The target is an adenylyltransferase/cytidyltransferase family protein from Enterobacterales: MIIGYTSGIFDLFHQGHKNYLLACKELCDFLIVGVDSNYRAKILKGDTRPIDDISTRLKSVSVYCDYAFEKIEQSGVYINKYHPEVFFRSRDNIMNAHKINNKTIYIPYTEGVSTTMLISQRFILN

The starting design is an 80-residue minibinder: MFKEMLREAVRLAKEGFNSDQIYIKVYPKFEDKASEKELRMFANFDGGANNALLNKMASVEKPEDLEKIYDAFEAIFSKQ

The predicted pose of the binder on its target:
């Protein structure tokens, strides 16, 4: 069984978020998603964000994963001690990848990128 | 004790009990054994768990695969 992890703000949940989570779900057997708290979203995006409250964002994300939780710490706090098999990240969020000792798979948010291309990139990025 | 509580919860889910019934059956078994933190972790798991999650965990065939899921929840709830 492959346990996958990803995280994000998922504010104003849209088709790009859906495509991203569906791609993560295709590459693992059990997908856990950390959804940034209101406080973390404000720090990451500024005082005008989030638009949607954490409960709204959790409800939206929960449709596309096995478990969603409110993330009050950076991802490393959760995953570096307890090791999900795979950590999924968008290509736009690369700058934190080196802080995490798990296998990292980069998934673009843009339409038109196949799961097969992302699998090929996995073997290069580790 | 947290993972033992999860093992018991999944055992009960395999017998067909729903999430409310599972909490009522698990909590008393561990109330005097588990630490206050461990009991709070299980309460937080139960508050976020639904029948779909419990049914998926109950459908896992290999015990070693369930243990990986328990480790993930332990990591999540020990930091909350």
């Amino acid at each position: 069984m492959i346990i996958g992890y990803t995280s994000g703000i998922f504010d104003l949940f849209h088709q790009g978020h859906k495509n991203y989570l569906l791609a993560c779900k295709e590459l693992c057997d059990f997908l856990i998603v950390g959804v940034d708290s209101n406080y973390r979203a404000k720090i990451l995006k500024g005082d005008t964000r989030p638009i949607d409250d954490i409960s709204t964002r959790l409800k939206s994300v929960s449709v596309y994963c096995d478990y969603a939780f409110e993330k009050i710490e950076q991802s490393g706090v959760y995953i570096n001690k307890y090791h999900p098999e795979v950590f999924f990240r968008s290509r736009d969020n690369i700058m934190n990848a080196h802080k995490i000792n798990n296998k990292t798979i980069y998934i673009p948010y843009t339409e038109g990128v196949s799961t097969t291309m992302l699998i090929s990139q996995r073997f290069i990025l580790n | 004790m947290f993972k033992e509580m999860l093992r018991e919860a999944v055992r009960l889910a395999k017998e067909g009990f729903n999430s409310d019934q599972i909490y009522i059956k698990v909590y008393p078994k561990f109330e005097d054994k588990a630490s206050e933190k461990e009991l709070r972790m299980f309460a937080n798991f139960d508050g976020g768990a639904n029948n779909a999650l419990l049914n998926k965990m109950a459908s896992v065939e290999k015990p070693e695969d369930l243990e990986k899921i328990y480790d993930a929840f332990e990591a999540i709830f020990s930091k909350q």

All structures and binding outcomes here come from computation, not measurement.

The site is a hydrophobic patch, formed by target Met1, Ile3, Phe30, Tyr67 and Phe69, beside a helix carrying Val77, Tyr78, Lys81 and Tyr82. The binder lays helix 5 across both. Its Lys68 forms a salt bridge with target Glu85, and Lys56, on helix 4, forms another with target Asp66. Below, residues belong to the binder unless assigned to the target.

## Round 1

After S19K/F73M, the binder is expected to bind tighter. Position 19, on helix 2, has no steady target contact either way. On helix 5, Phe73 rests against target Tyr67, which Met73 only grazes. Loop residues Ala49 and Asn50 gain contacts while Leu53 leaves target Phe30, so a shifted pose may explain the gain. Both edits carry forward.

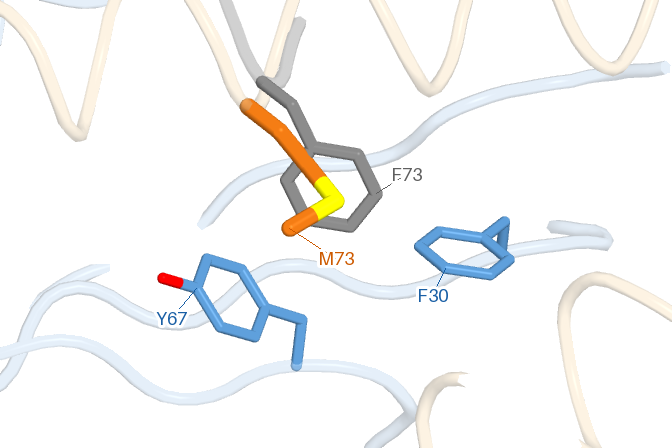
F73M beside target Phe30 and Tyr67, with the old side chain gray, the new one orange and target residues blue. These views use one predicted model apiece and draw its polar contacts as dashes; the discussion ignores those that don't recur across predictions.

## Round 2

K56H/I76Y, compared with the running best, is predicted to reduce affinity sharply. Lys56 pairs with target Asp66, and Ile76 sits against target Tyr67 and Phe69. The variant cannot be placed reliably, but the shorter, mostly neutral histidine may lose the salt bridge, and tyrosine may crowd the aromatic patch.

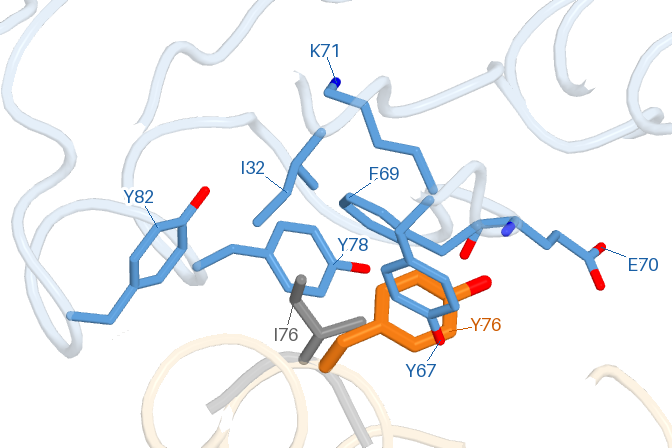
I76Y, overlaid on the earlier pose, with target Ile32, Tyr67, Phe69 and Tyr78.

## Round 3

The set N50M/K56T/D71G/A72R is predicted to fall far behind the running best, and yields no dependable pose. Threonine cannot reproduce the salt bridge to target Asp66, and glycine may weaken helix 5. The edits also replace Asn50, touching target Tyr67, and the small Ala72, against target Tyr82. Any could be responsible.

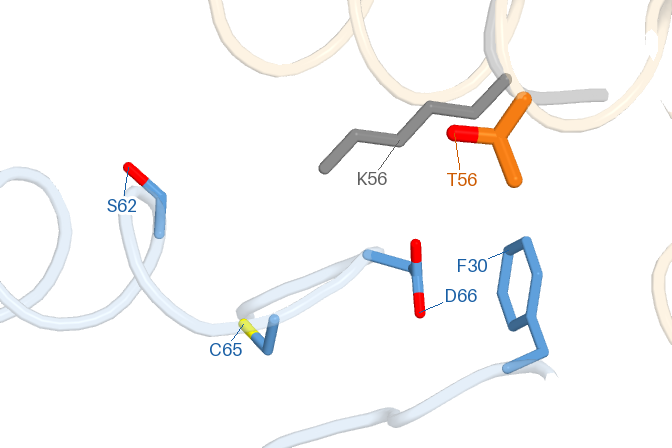
K56T, overlaid on the earlier pose, with target Phe30, Ser62, Cys65 and Asp66.

## Round 4

After I69W/S78F, the binder is expected to bind much more loosely. Ile69 nestles against target Met1 and Phe30, whereas Ser78 only brushes target Lys81. The new pose is uncertain. Tryptophan may be too bulky for position 69, though its effect cannot be separated from that of Phe78.

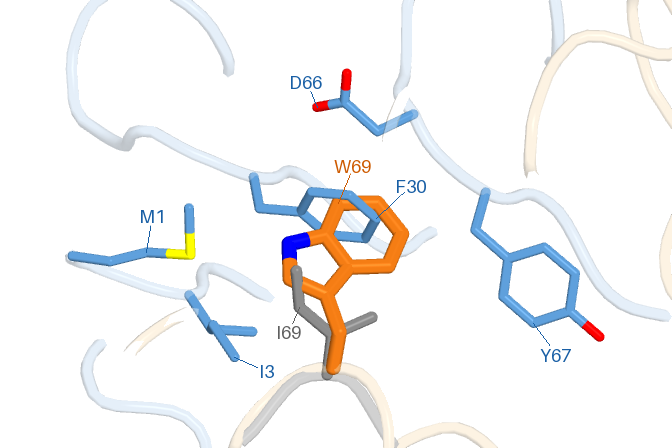
I69W, overlaid on the earlier pose, with target Met1, Ile3, Phe30, Asp66 and Tyr67.

## Round 5

I69F/Q80R is predicted to reduce affinity greatly, again without a reliable pose. An aromatic ring may simply fit poorly beside target Met1 and Phe30. However, replacing the terminal Gln80 also endangers its hydrogen bond to the backbone of target Glu70.

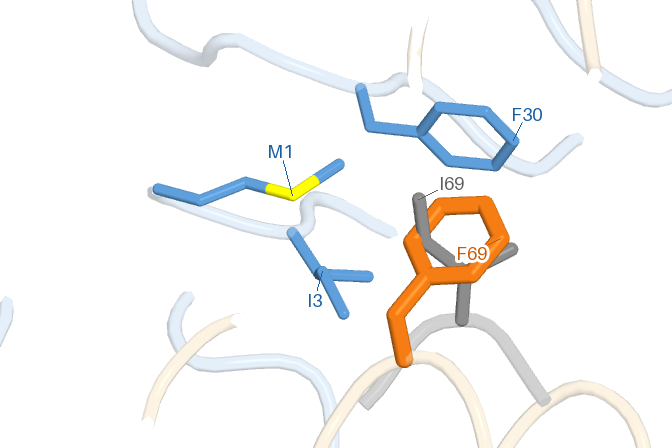
I69F beside target Met1, Ile3 and Phe30.

## Round 6

In the prediction, D65M/I76W underperforms the running best by a wide margin. Asp65 hydrogen-bonds to the backbone of target Met1, a role that suits methionine poorly, and tryptophan may overfill the space beside target Tyr67 and Phe69. Without a trustworthy pose, both explanations remain inferences.

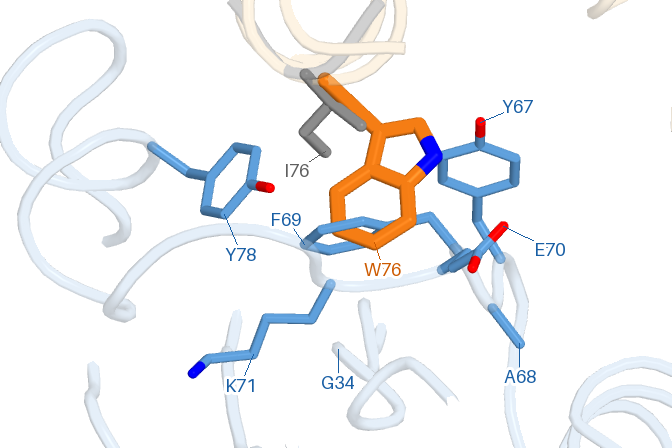
I76W, overlaid on the earlier pose, with target Tyr67, Phe69 and Tyr78.

## Round 7

After A49K/A72I, modelled binding is looser. Ala49 touches target Leu58 and Lys59 and makes a backbone hydrogen bond to target Ser62, while Lys49 holds no steady contact. Position 72 trades target Tyr82 for Ile32, and Asn50 loses its contacts too. The larger side chains may unseat the loop.

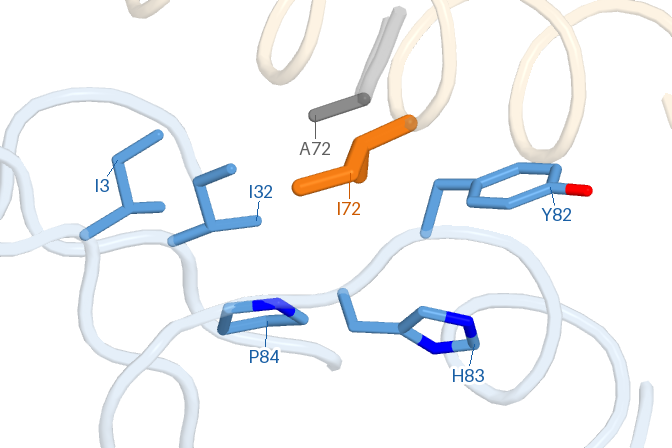
A72I among target Ile3, Ile32, Tyr82, His83 and Pro84.

## Round 8

D20K/D65E is predicted to lower affinity substantially, leaving the pose unresolved. Asp20, on helix 2, has no steady target contact, so its charge reversal would presumably act indirectly. Glu65 keeps the charge of Asp65, but its extra length may disturb the hydrogen bond to target Met1. The round 1 design remains the running best.

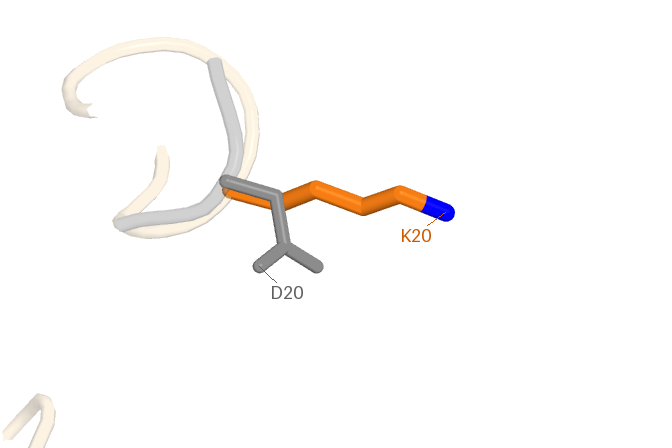
D20K, overlaid on the earlier pose, with no target residue near enough to draw.

## Round 9

The set K68R/I69L/M73F/K79Y is predicted to outperform the running best by a wide margin. Arg68 keeps the salt bridge to target Glu85, and also reaches target Ile3 and the backbone of Met1. Leu69 adds target Ile3 to the contacts isoleucine makes, and the restored Phe73 lies against target Tyr67 again.

Lys79 sits near the like charge of target Lys81, whereas Tyr79 lies against that lysine and hydrogen-bonds to it, plausibly turning repulsion into attraction. Leu53 also returns to target Phe30 as Ala49 and Asn50 give up contacts. No single edit can take the credit, and all four carry forward.

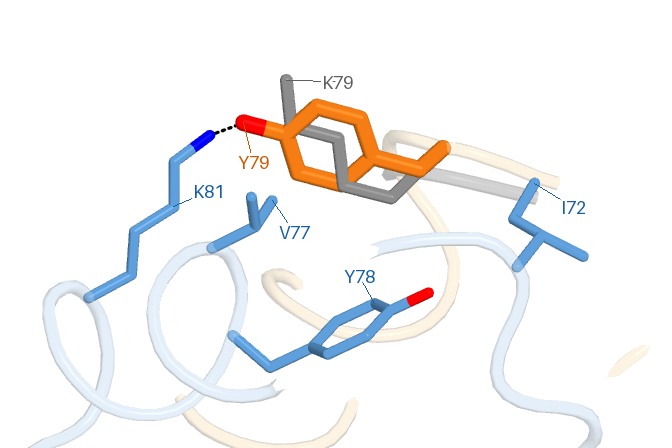
K79Y beside target Ile72, Val77, Tyr78 and Lys81.

## Round 10

After D65E/R68D/A75L/F77Y, the binder is expected to bind more loosely. Asp68 loses the arginine's bonds to target Glu85 and Met1, and Glu65 scarcely reaches that methionine. Leu75 exchanges target Lys81 for Ile79, Tyr82 and His83, and Tyr77 adds a hydrogen bond to target Tyr67. These gains apparently fail to offset the losses.

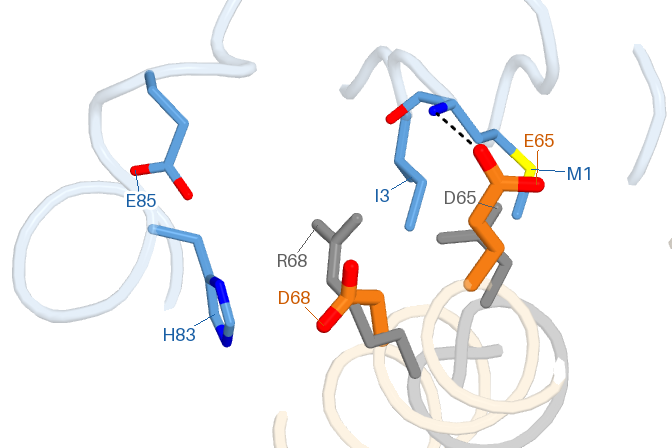
R68D/D65E beside target Met1, Ile3, His83 and Glu85.

## Round 11

D20K/L53F/F77N/Y79K, compared with the running best, is predicted to reduce affinity sharply. Lys20 makes no steady contact, Phe53 loses target Phe30, and Asn77 replaces packing against target Tyr67 with a hydrogen bond. Lys79 puts positive charge back beside target Lys81, and the Lys56 salt bridge disappears. Poorer packing and electrostatics probably both contribute.

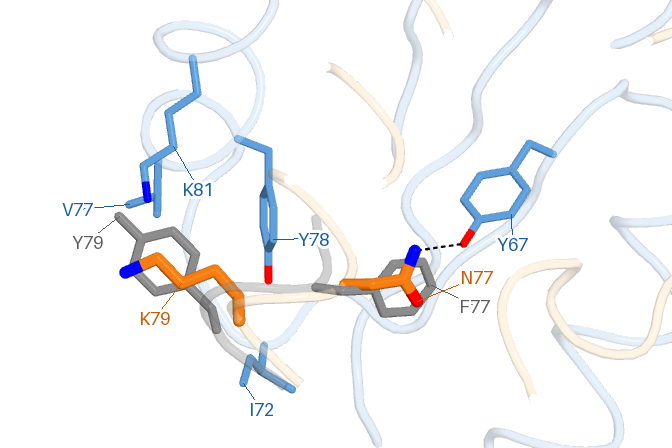
Y79K/F77N with target Tyr67, Ile72, Val77, Tyr78 and Lys81.

## Round 12

V60F/R68S/I76V/Q80Y stands far below the running best in the prediction, with no credible pose. Serine cannot supply the salt bridge to target Glu85, valine offers target Phe69 less surface, and Tyr80 may lose the bond to target Glu70. Loop residue Val60 only skims target Met1, so the effect of enlarging it is unclear.

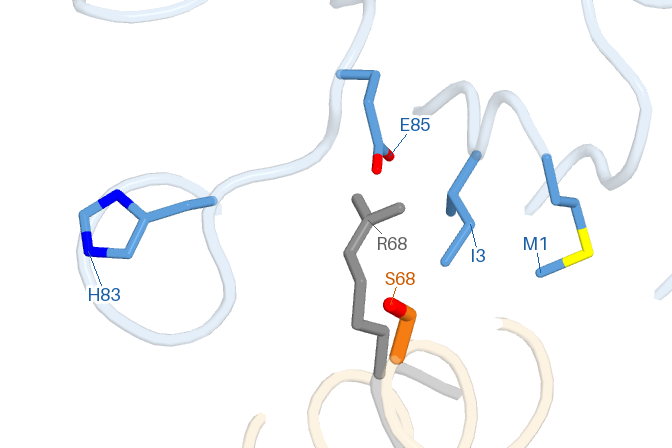
R68S beside target Met1, Ile3, His83 and Glu85.

## Round 13

After D71L/F77M, modelled binding is tighter. Met77 rests on target Tyr67 as Phe77 does, and position 71 hardly touches target Tyr82 before or after, so the contacts do not explain the gain. Leucine may stabilize helix 5, or flexible methionine may fit the ring better. Both edits carry forward.

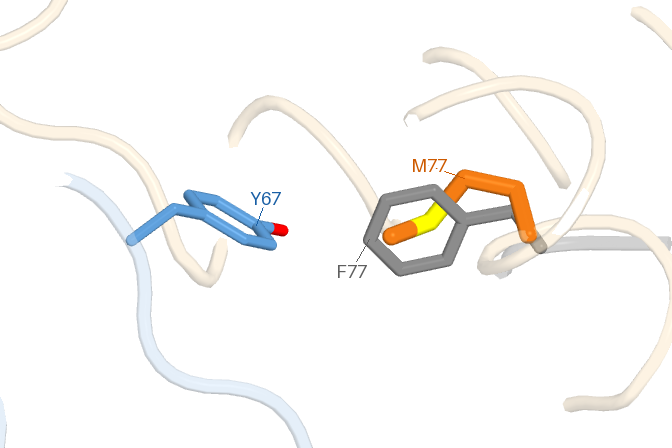
F77M beside target Tyr67.

## Round 14

K56R/Y79W is predicted to weaken affinity greatly. Arg56 keeps its contacts with target Asp29 and Phe30 but loses the salt bridge to Asp66. Trp79 lies against target Glu73, Val77 and Tyr78 but lacks the tyrosine's hydrogen bond to target Lys81. Both edits look conservative, which suggests that precise polar geometry matters here.

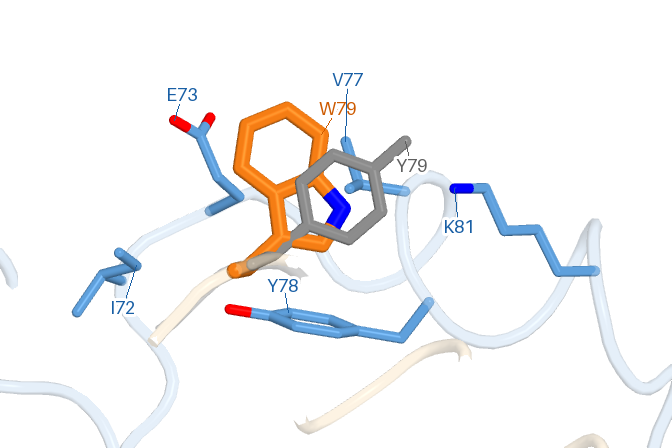
Y79W among target Ile72, Glu73, Val77, Tyr78 and Lys81.

## Round 15

The pair N44S/S78E is predicted to outperform the running best. Position 44, on helix 3, only grazes target Tyr67 in either form, and position 78 has no steady contact. The contacts offer no explanation, although effects on the fold or on long-range electrostatics are possible. Both edits carry forward.

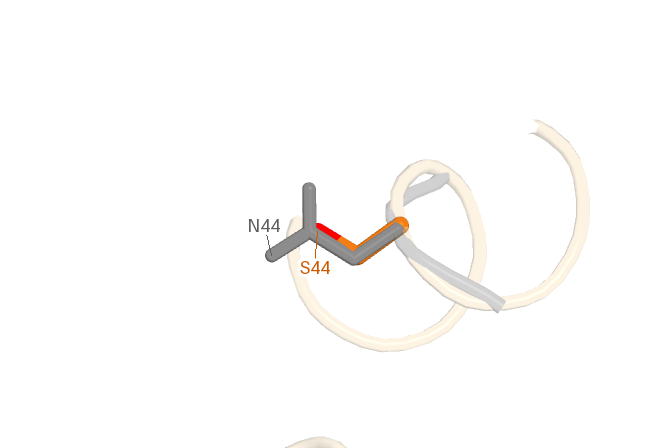
N44S, with no target residue near enough to draw.

## Round 16

After D65H/L71S/F73M/I76V, the binder is expected to bind more loosely. His65 gains a hydrogen bond to the backbone of target Met1, Ser71 stays peripheral, and Val76 adds target Tyr67 and Tyr78. However, Met73 exchanges target Phe30 for Ile32, Leu53 also leaves that phenylalanine, and Lys56 releases target Asp29. A similar shift accompanies the gain in round 1, so it cannot alone explain this loss.

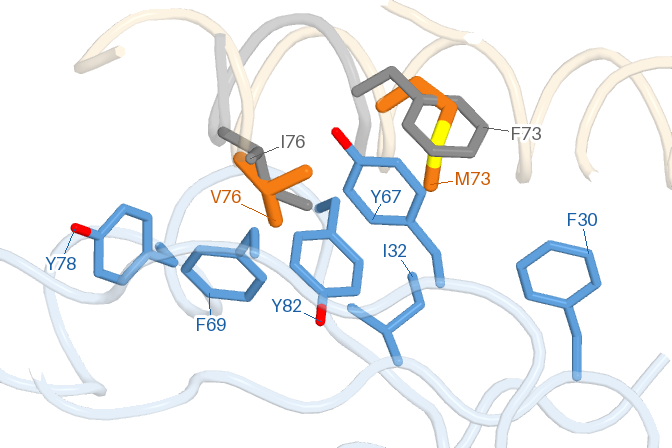
I76V/F73M among target Phe30, Ile32, Tyr67, Phe69, Tyr78 and Tyr82.

## Round 17

F73Y/Q80H, compared with the running best, is predicted to reduce affinity steeply. His80 preserves the hydrogen bond to target Glu70. Tyr73 keeps target Tyr67 but loses Phe30, and contacts again shift from helix 4 toward Ala49 and Asn50. The added hydroxyl may suit this hydrophobic patch poorly, though His80 could also contribute.

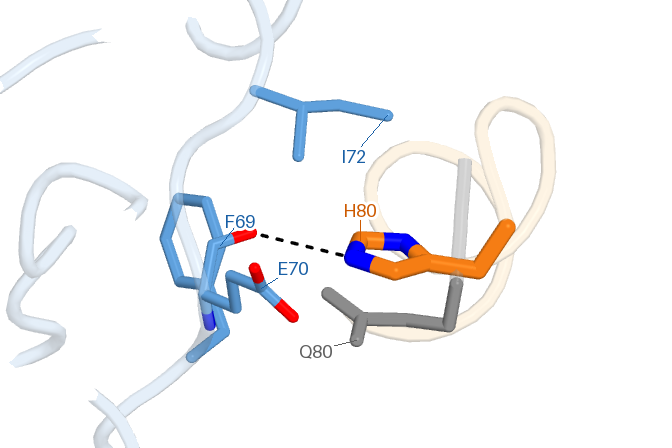
Q80H beside target Phe69, Glu70 and Ile72.

## Round 18

A49E/M77Q is computed to trail far behind the running best. Glu49 loses the alanine's faint touch on target Tyr67, Gln77 hydrogen-bonds to that tyrosine instead of packing against it, and Lys56 releases target Asp29. Together with rounds 10 and 11, this suggests that position 77 is better kept nonpolar.

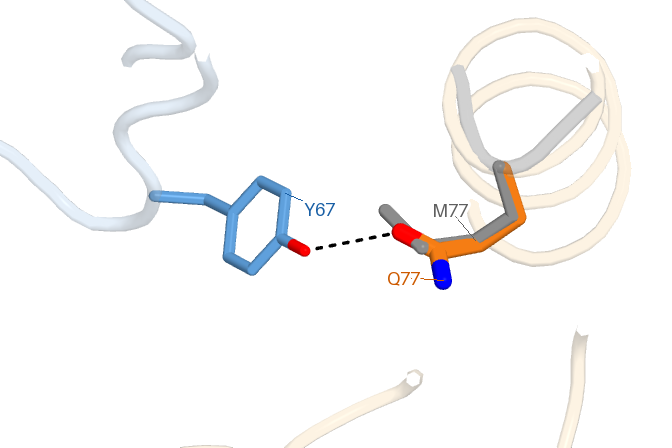
M77Q beside target Tyr67.

## What the target favors

The overall best is the round 15 design, which carries S19K/N44S/K68R/I69L/D71L/F77M/S78E/K79Y. It has a confidently modelled interface and is predicted to bind far better than the start.

Its sequence is: MFKEMLREAVRLAKEGFNKDQIYIKVYPKFEDKASEKELRMFASFDGGANNALLNKMASVEKPEDLERLYLAFEAIMEYQ

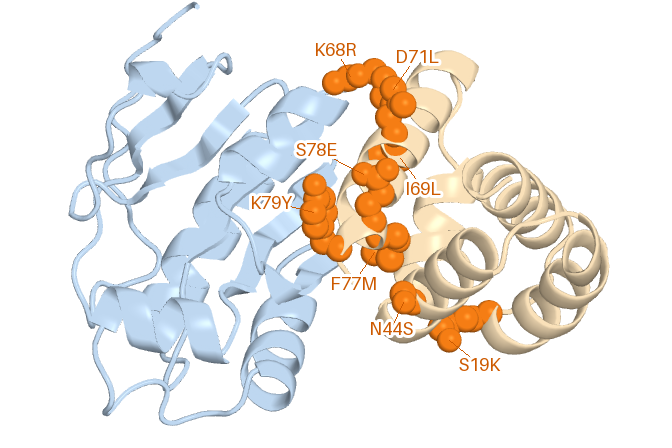
The final complex, with the target pale blue, the binder pale orange and side chains that differ from the start as orange spheres.

The predictions favor a closely fitted hydrophobic face: Leu69 against target Met1, Ile3 and Phe30; Leu53 and Phe73 across target Phe30 and Tyr67; Ile76 on target Phe69; and Met77 on target Tyr67. Small alanines at 72 and 75 meet the target's helix.

Around this face, they favor specific polar partners: Lys56 for target Asp66, Arg68 for target Glu85, Tyr79 for target Lys81, Gln80 for the backbone of target Glu70, and Asp65 beside target Met1.

They disfavor aromatic bulk at 69 or 76, polar groups at 73 or 77, loss of positive charge at 68, lysine at 79, and every tested replacement of Lys56. Because the edits always come in groups, these preferences are inferences from combined changes.